The target is the AIG2-like gamma-glutamyl cyclotransferase from Alkalimonas.

Target sequence: MVSLTLWLLWLWWPAPFFFTPDESVEYQQPSYQLFAYGTLRNRFVRKLVTGGDVKVTVDELAGFEREGLNIVANEAAVTVGVRMQVSKRQMQRLDRYERLGLRYCRFQVFLTSGEQAWVYQRLNGEGCEQQQQ

Starting antibody Fv (heavy chain H: and light chain L:, each numbered sequentially): VH: QVQLKQSGPGLVQPSQSLSITCTVSGFSLTIAHVHWVRQSPGKGLEWLGVIFGNGKGEYNTPFTSRLSINKDNSKSQVFFKMNSLQSNDTAIYYCARGGRPNQYGLAYWGQGTLVTVSA VL: DILLTQSPVILSVSPGERVSFSCRASQSVGNNLHWYQQRTNGSPRLLIKYASTLNSGIPSRFSGSGSGTDFTLSINSVESEDIADYYCQQDENSLSTFGAGTKLELK

Backbone model:
């Protein structure tokens, strides 16, 4: 009974931590800038995912509106969020948390401040190609 | 329909200033960035600078002392001003925007303004 | 500044041939590399954005590949309307540079 419960928790609990992004994903830079509009706006969530106390700055992403934990294209819309600088290792942890290539994709944008950042968008069958198209 | 239309003088005397106005339509200057690029026979395509949605400008290093980019959001106009022109500043000057307000890759271009600096 | 080196300077080909344009960056630009076509007397035309994404309205005979420092634009079957100059551009950290260009001409 207890062993079956622990076995089931083990199967579902560690799933994000066992995820590895596709091997074509390269981490060539020592640090990355990320724009977050969802759960990573919460300091506690950021600390758990990144393993550190990452500072954030409020910024805006034009051309998208927020729908729950996702963004959808809307040329007239602006999505408010936070930008943060993360290390290479923290970026790897974020890609695992977001299940990059399986649940989320990411692409680079200019924020309204002019800052360049990576943003995660939920895959919808067409993937992030819709933004880049 | 996103459009960028340019106006300004075509002939400039040495040491004078160049002013070009880029009038945009189909989008708001508060959310999009407008870039300036020139093209000359000697240097090809050369990125000059950008004005961001928030009004901050950034300029390519050789131009920081003589280039100013400003805008009027309510008139949908971007103002390009470059001082102390010399003959090697003879070029076609373009304003341009990304395909989306936040995108890299300049999908929308003005028609260009040929600027000739008389020798 | 990030230097973009395009090669060759001139490509001479017959219609229907496959051609490739090379762009090499002096340091990594990730996928922030874009390709432009410019016909005589025209403004630059965005072909490929983010190294490999075809811009809206661009024919499927155009494709892009590469990441980091080495990038390639390809036309799988050249048409007479493809005679133009081709430029690469990087905009890593919003400070952009262009390559010197490759001229495509017919034999």
């Amino acid at each position: 009974m207890v062993s079956l419960t622990l076995w089931l928790l083990w199967l579902w609990w560690p799933a994000p931590f066992f995820f590895t992004p596709d091997e074509s994903v390269e981490y060539q830079q020592p640090s990355y800038q990320l724009f977050a509009y969802g759960t990573l706006r919460n300091r506690f969530v950021r600390k758990l995912v990144t393993g550190g106390d990452v500072k954030v700055t409020v910024d805006e992403l034009a051309g998208f509106e927020r729908e729950g934990l996702n963004i959808v294209a809307n040329e007239a819309a602006v999505t408010v969020g936070v930008r943060m600088q993360v290390s290479k290792r923290q970026m790897q942890r974020l890609d695992r948390y977001e299940r990059l290539g399986l649940r989320y994709c990411r692409f680079q944008v200019f924020l309204t401040s002019g800052e360049q950042a990576w943003v995660y968008q939920r895959l919808n069958g067409e993937g992030c190609e819709q933004q880049q198209q | 329909q996103v459009q960028l239309k340019q106006s300004g003088p075509g002939l400039v005397q040495p040491s004078q200033s160049l002013s070009i106005t880029c009038t945009v339509s189909g989008f708001s200057l508060t959310i999009a960035h407008v870039h300036w690029v020139r093209q000359s026979p000697g240097k090809g395509l050369e990125w000059l600078g950008v004005i961001f949605g928030n009004g901050k400008g950034e300029y390519n290093t050789p131009f920081t002392s003589r280039l100013s980019i400003n805008k009027d959001n309510s008139k949908s106009q971007v103002f390009f001003k470059m001082n102390s022109l010399q003959s090697n500043d003879t070029a076609i000057y373009y304003c341009a925007r990304g395909g989306r307000p936040n995108q890299y890759g300049l999908a929308y271009w003005g028609q260009g303004t040929l600027v000739t600096v008389s020798a | 500044d990030i230097l973009l080196t395009q090669s060759p300077v001139i490509l001479s080909v017959s219609p229907g041939e496959r051609v490739s344009f090379s762009c090499r960056a002096s340091q990594s630009v990730g996928n922030n590399l874009h390709w432009y076509q410019q016909r005589t007397n025209g403004s630059p035309r965005l072909l490929i954005k983010y190294a490999s994404t075809l811009n809206s309205g661009i024919p499927s005979r155009f494709s892009g590949s590469g990441s980091g420092t080495d990038f390639t634009l390809s036309i799988n079957s050249v048409e007479s309307e493809d005679i133009a100059d081709y430029y690469c551009q990087q905009d890593e950290n919003s400070l952009s540079t262009f390559g010197a260009g490759t001229k495509l001409e017919l034999k």

All structures and binding outcomes here are in silico predictions, not measurements.

## Mutant 1

After L:Asn31Leu and L:Asp91Leu, predicted binding is sharply reduced from the starting design. L:Asn31 in CDR-L1 only grazes target Gln108, and L:Asp91 in CDR-L3 grazes target Gln116. With the leucines, no reliable complex emerges. Greasy side chains may suit these polar neighbours poorly, but such faint contacts hardly explain the drop.

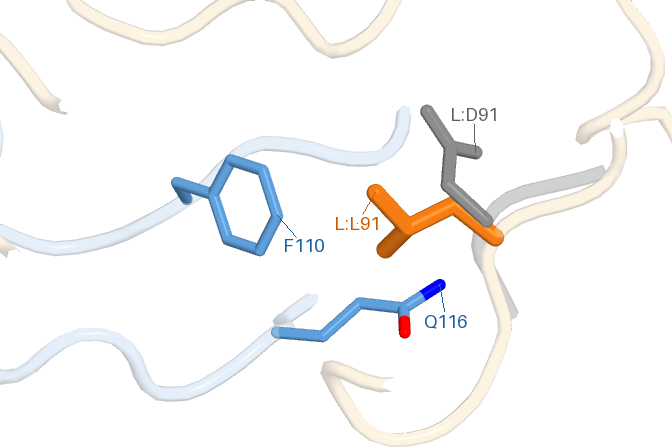
L:Asp91Leu near target Phe110 and Gln116, with the old side chain gray, the new one orange and target residues blue. Only one of the repeated predictions is pictured each time, with dashes for its possible hydrogen bonds; only those that persist from model to model count as bonds in the text.

## Mutant 2

The L:Glu92Gln, L:Ser96Thr variant far outperforms the starting design in predicted binding. In CDR-L3, L:Glu92 brushes target Gln29, Gln108 and Gln116, whereas L:Gln92 hydrogen-bonds to Gln116 through its own backbone. Neither residue at L:96 makes lasting contact. H:Pro101 also gains packing on target Ala62, and L:Asp91 on target Phe110. Removing the charge may let the loop settle, though the two changes share the credit. This becomes the current lead.

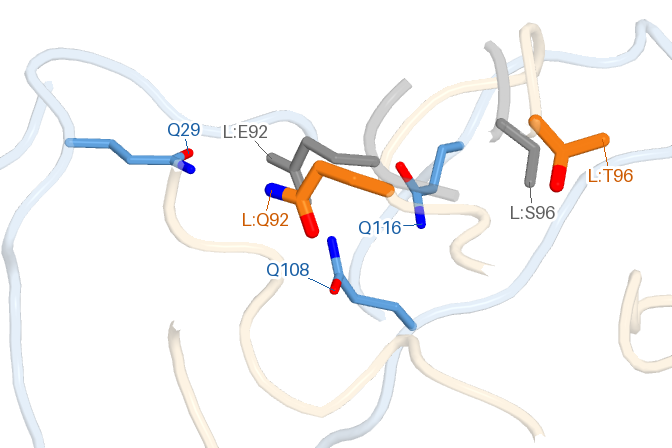
L:Glu92Gln and L:Ser96Thr with target Gln29, Gln108 and Gln116.

## Mutant 3

Once H:Arg100Lys and H:Asn102Gly enter CDR-H3, the modelled interaction weakens drastically, leaving no dependable pose. In the current lead, H:Arg100 hydrogen-bonds to the backbone of target Gln133. H:Asn102 packs on target Leu61 and Val109, bonds to the Ala62 backbone and pairs backbone to backbone with Phe110. Lysine keeps the charge, while glycine removes a well-connected side chain and loosens the loop, making it the likelier cause.

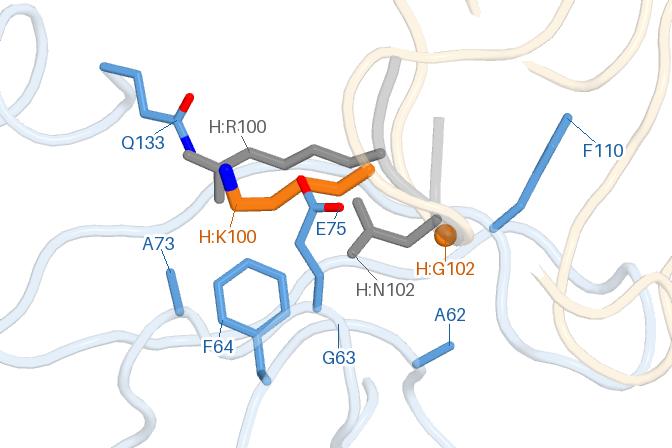
H:Asn102Gly and H:Arg100Lys with target residues including Ala62, Phe110 and Gln133.

## Mutant 4

For H:Asn54Tyr with H:Tyr104Lys, predicted affinity is well down. H:Asn54 in CDR-H2 lies against target Thr112 and Ser113 and shares a backbone hydrogen bond with Thr112, while H:Tyr104 in CDR-H3 rests on target Phe110. The mutant has no convincing placement. Tyrosine may crowd the target loop, and lysine trades an aromatic contact for a charge.

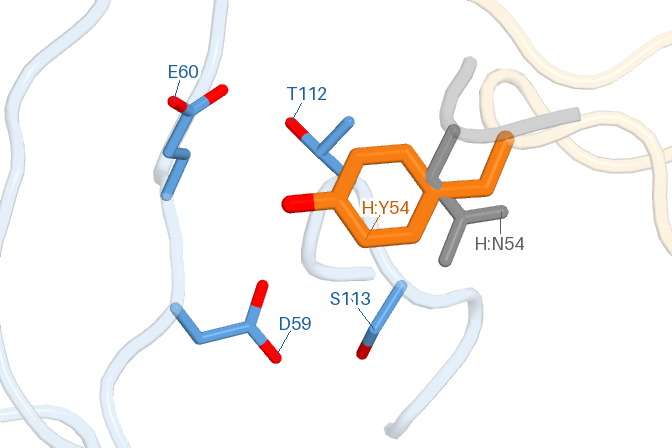
H:Asn54Tyr with target Asp59, Glu60, Thr112 and Ser113.

## Mutant 5

Binding after H:Tyr104Met and L:Lys49Ser is predicted to be greatly reduced. H:Met104 keeps target Phe110 and adds Gln108, Val109 and Gln116. Framework residue L:Lys49 packs on target Gln133 and bonds to its backbone, but serine, much shorter, does neither. Elsewhere, H:His33 and H:His35 gain target Phe110 and H:Asn102 gains Phe64, while H:Ile31 loses Val78 and L:Asp91 loses Phe110. The extra contacts apparently cannot make up for what is lost.

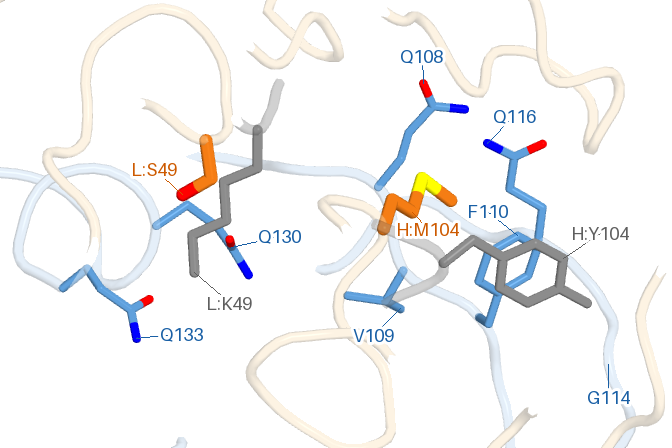
H:Tyr104Met and L:Lys49Ser with target residues including Phe110, Gln116 and Gln133.

## Mutant 6

The H:Gly99Glu, L:Ser94Asp variant falls far short of the current lead in predicted binding and finds no trustworthy pose. H:Gly99 in CDR-H3 just reaches target Glu75, and L:Ser94 in CDR-L3 skims target Phe110 and Gly114. One new carboxylate could repel Glu75, and the other would have no positive partner in that pair.

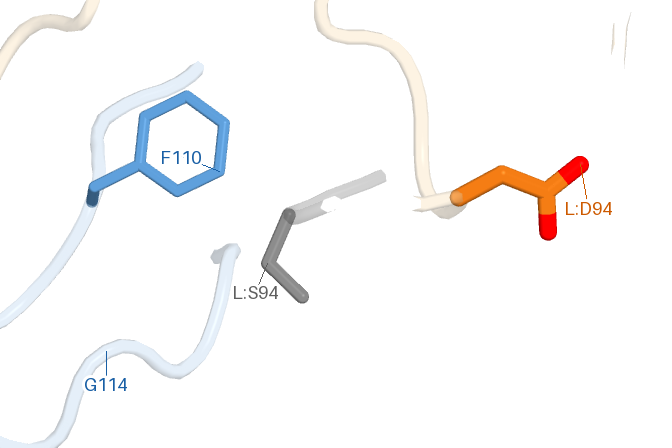
L:Ser94Asp, laid onto the earlier design's pose, with target Phe110 and Gly114.

## Mutant 7

With H:Phe52Tyr and H:Gly99His introduced, the computed interaction weakens. In CDR-H2, H:Tyr52 covers target Ser113 and Gly114 just as phenylalanine does, so the hydroxyl adds no evident contact. H:His99 loses glycine's faint touch on target Glu75, although H:Gln103 gains a hydrogen bond to the target Gln108 backbone. These small shifts do not clearly explain the decline.

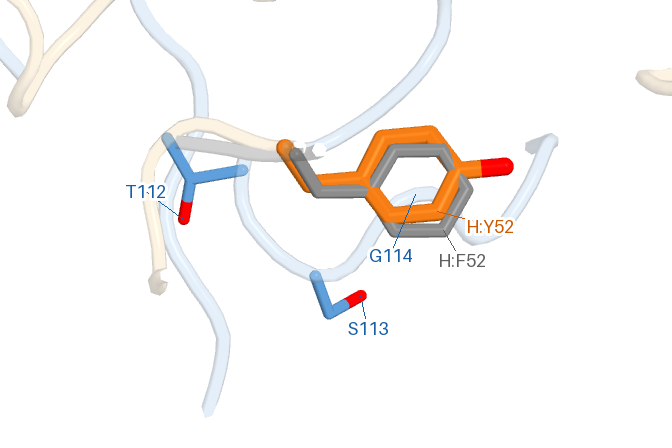
H:Phe52Tyr with target Thr112, Ser113 and Gly114.

## Mutant 8

H:Phe52Leu plus H:Arg97Lys sends predicted affinity steeply down, with no credible complex. In the current lead, H:Phe52 lies on target Ser113 and Gly114, and H:Arg97 in CDR-H3 forms a salt bridge with target Glu75. Both changes look conservative, but leucine lacks a flat face to lay over glycine, and lysine lacks arginine's reach and forked geometry. Either could matter.

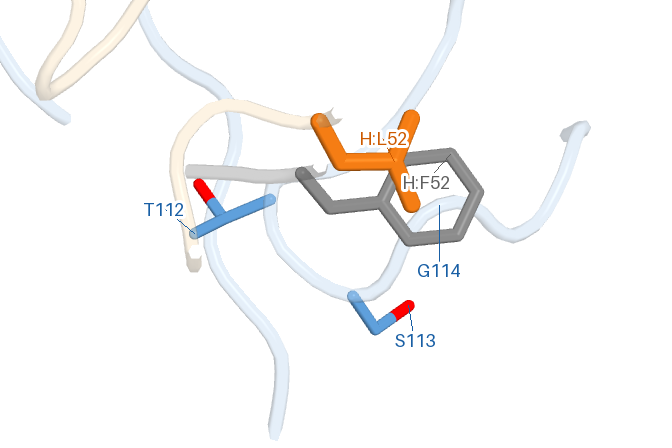
H:Phe52Leu with target Thr112, Ser113 and Gly114.

## Mutant 9

After H:Arg100Lys and H:Tyr104Phe, predicted binding improves. H:Lys100 preserves the hydrogen bond to the target Gln133 backbone, and H:Phe104 still packs on target Phe110. The tyrosine bonds to target Gln116 in the starting design but no longer does after mutant 2, so its hydroxyl may be dispensable. The unchanged contacts leave the gain itself unexplained. This is now the current lead, and its tolerance of lysine further implicates H:Asn102Gly in mutant 3.

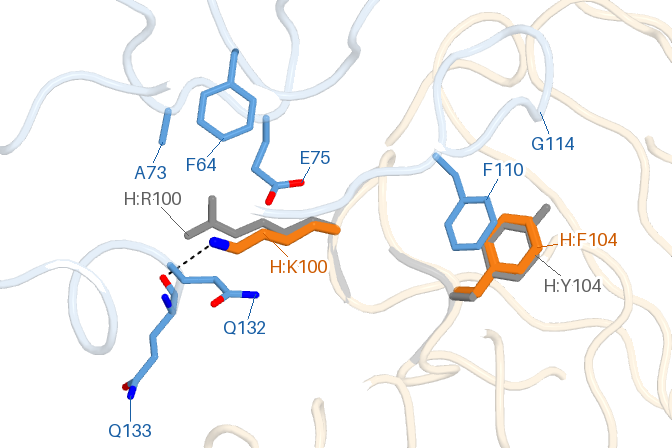
H:Arg100Lys and H:Tyr104Phe with target residues including Glu75, Phe110 and Gln133.

## Mutant 10

The H:His33Phe, L:Asn31Lys variant underperforms the current lead in predicted binding. H:His33 in CDR-H1 packs on target Thr112 and hydrogen-bonds to the Leu111 backbone. Phenylalanine spreads over target Phe110, Leu111 and Thr112 but cannot make that bond. L:Lys31 replaces a glancing contact on target Gln132 with a salt bridge to Glu129, and H:Pro101 picks up target Glu75. The lost hydrogen bond may outweigh these additions.

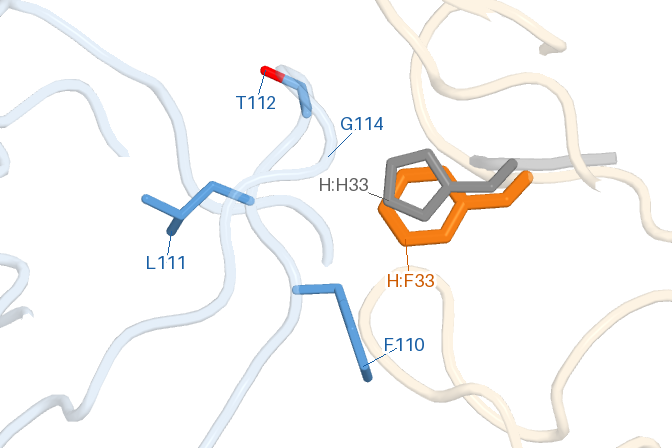
H:His33Phe with target Phe110, Leu111, Thr112 and Gly114.

## Mutant 11

Once H:Gly99Ala and H:Asn102Gly are in, the modelled interaction weakens severely and no firm pose remains. Alanine adds a methyl group near target Glu75 and may restrict the loop's shape. Glycine again removes the side chain that fits against target Leu61, Ala62 and Val109. The echo of mutant 3 points to H:102, without clearing the alanine.

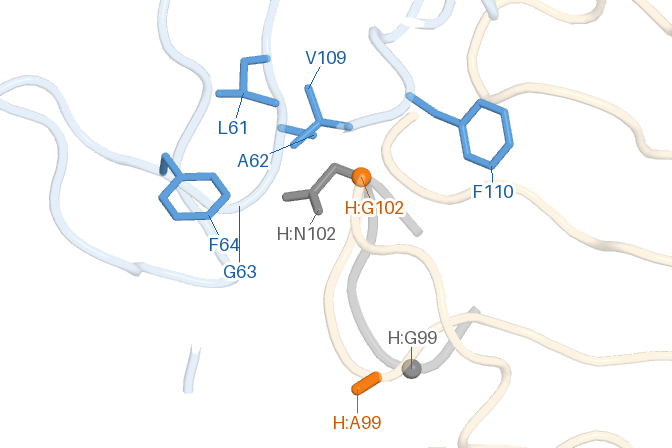
H:Asn102Gly and H:Gly99Ala with target residues including Leu61, Ala62, Val109 and Phe110.

## Mutant 12

For H:Asn102Arg with H:Phe104Ala, expected affinity is heavily down. H:Arg102 keeps target Val109 and the backbone pairing with Phe110, but leaves Leu61 and Ala62 for packing on Phe64 and Phe107 and bonds to the Gln108 and Gln132 backbones. H:Ala104 meets target Phe110 with far less surface. H:Ile31 moves from target Val78 to Ala62, H:Pro101 from Ala62 to Phe64, and H:Lys100 gains Glu75. The long arginine and the missing ring seem to shift the fit unfavorably.

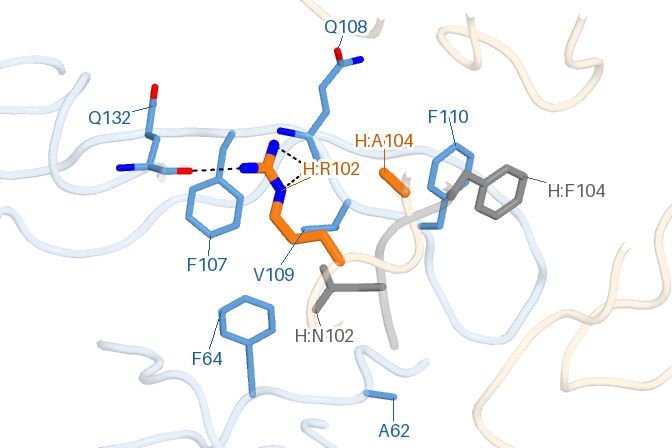
H:Asn102Arg and H:Phe104Ala with target residues including Phe64, Phe107, Val109 and Phe110.

## Mutant 13

Predicted binding after H:Phe104Ser and L:Asp91Asn is much reduced. H:Ser104 still contacts target Phe110, but is small and polar. L:Asp91 packs on that same ring, whereas asparagine only brushes it and target Gln116. H:Ile31 also loses target Val78, and H:Gly53 its backbone bond to Thr112. Thinner packing around Phe110 plausibly loosens the wider interface.

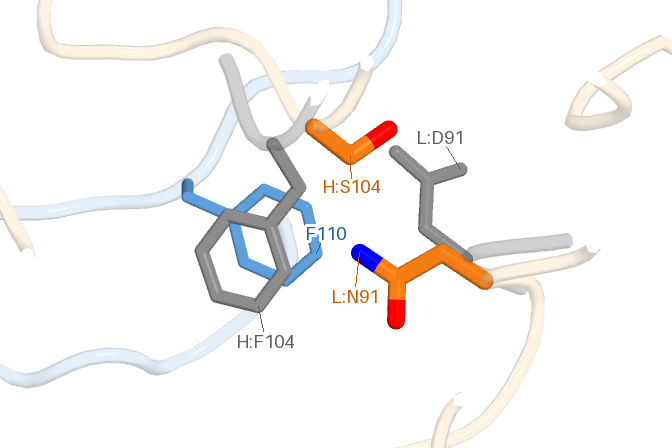
L:Asp91Asn and H:Phe104Ser with target Phe110.

## Mutant 14

The H:Gly53Arg, L:Asn93Ser variant trails the current lead badly in predicted binding, and its placement is uncertain. H:Gly53 in CDR-H2 makes a backbone-to-backbone hydrogen bond with target Thr112, a close approach that probably leaves no room for arginine. L:Asn93 in CDR-L3 only skims target Phe110 and Gln116, so its replacement is the less likely cause.

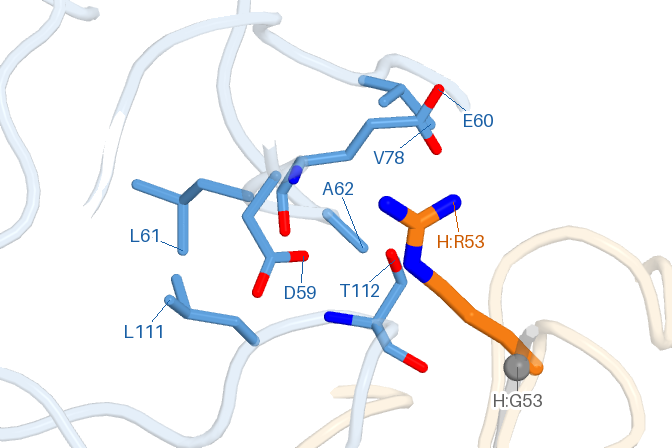
H:Gly53Arg, laid onto the earlier design's pose, with target residues including Leu61, Leu111 and Thr112.

## Mutant 15

When H:Asn102Gln and H:Phe104Leu are introduced, the computed interaction weakens greatly and no reliable pose is found. Glutamine keeps the amide, but its extra carbon may misalign the bond to the target Ala62 backbone. Leucine stays hydrophobic but offers target Phe110 no aromatic partner.

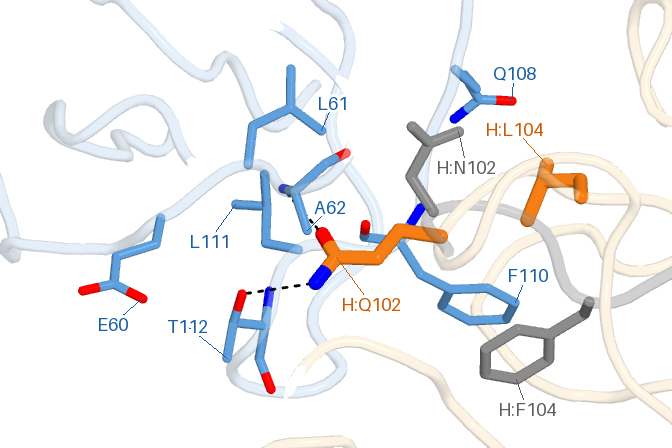
H:Asn102Gln and H:Phe104Leu with target residues including Leu61, Ala62 and Phe110.

## What the predictions favor

The best design is mutant 9, carrying L:Glu92Gln, L:Ser96Thr, H:Arg100Lys and H:Tyr104Phe. Its predicted binding is far better than the start's, though the modelled interface is only moderately certain.

Final sequence: VH: QVQLKQSGPGLVQPSQSLSITCTVSGFSLTIAHVHWVRQSPGKGLEWLGVIFGNGKGEYNTPFTSRLSINKDNSKSQVFFKMNSLQSNDTAIYYCARGGKPNQFGLAYWGQGTLVTVSA VL: DILLTQSPVILSVSPGERVSFSCRASQSVGNNLHWYQQRTNGSPRLLIKYASTLNSGIPSRFSGSGSGTDFTLSINSVESEDIADYYCQQDQNSLTTFGAGTKLELK

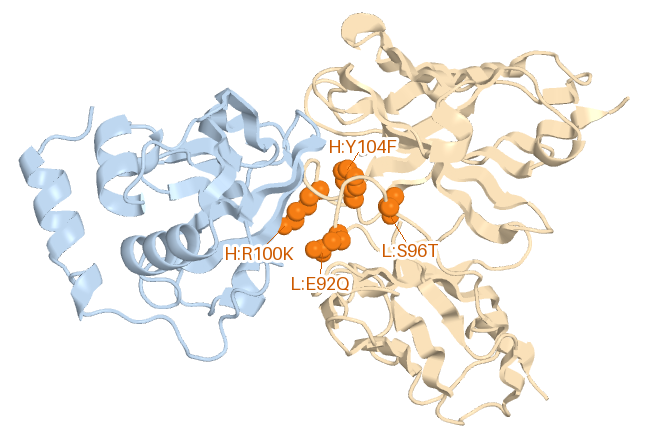
The whole final complex, target pale blue and binder pale orange, with side chains that differ from the start as orange spheres.

The predictions favor a binder that grips the target from Gln108 to Gln116, especially along its backbone. That means a compact asparagine at H:102 between target Leu61, Ala62 and Val109, and an aromatic ring at H:104 against target Phe110, with L:Asp91 alongside. Histidine at H:33 bonds to target Leu111, H:Gly53 and H:Asn54 fit closely against Thr112, and H:Phe52 covers Ser113 and Gly114.

Around this core, the favored design uses H:Arg97 for target Glu75, a long basic side chain at H:100 for Gln133, L:Asn32 for Gln108 and neutral L:Gln92 near Gln116. It also retains L:Lys49.

The predictions argue against resizing H:102, removing the ring at H:104, replacing the glycines at H:53 and H:99, or trading backbone hydrogen bonds for extra packing. Every mutant carries two changes, so these single-position preferences remain inferences.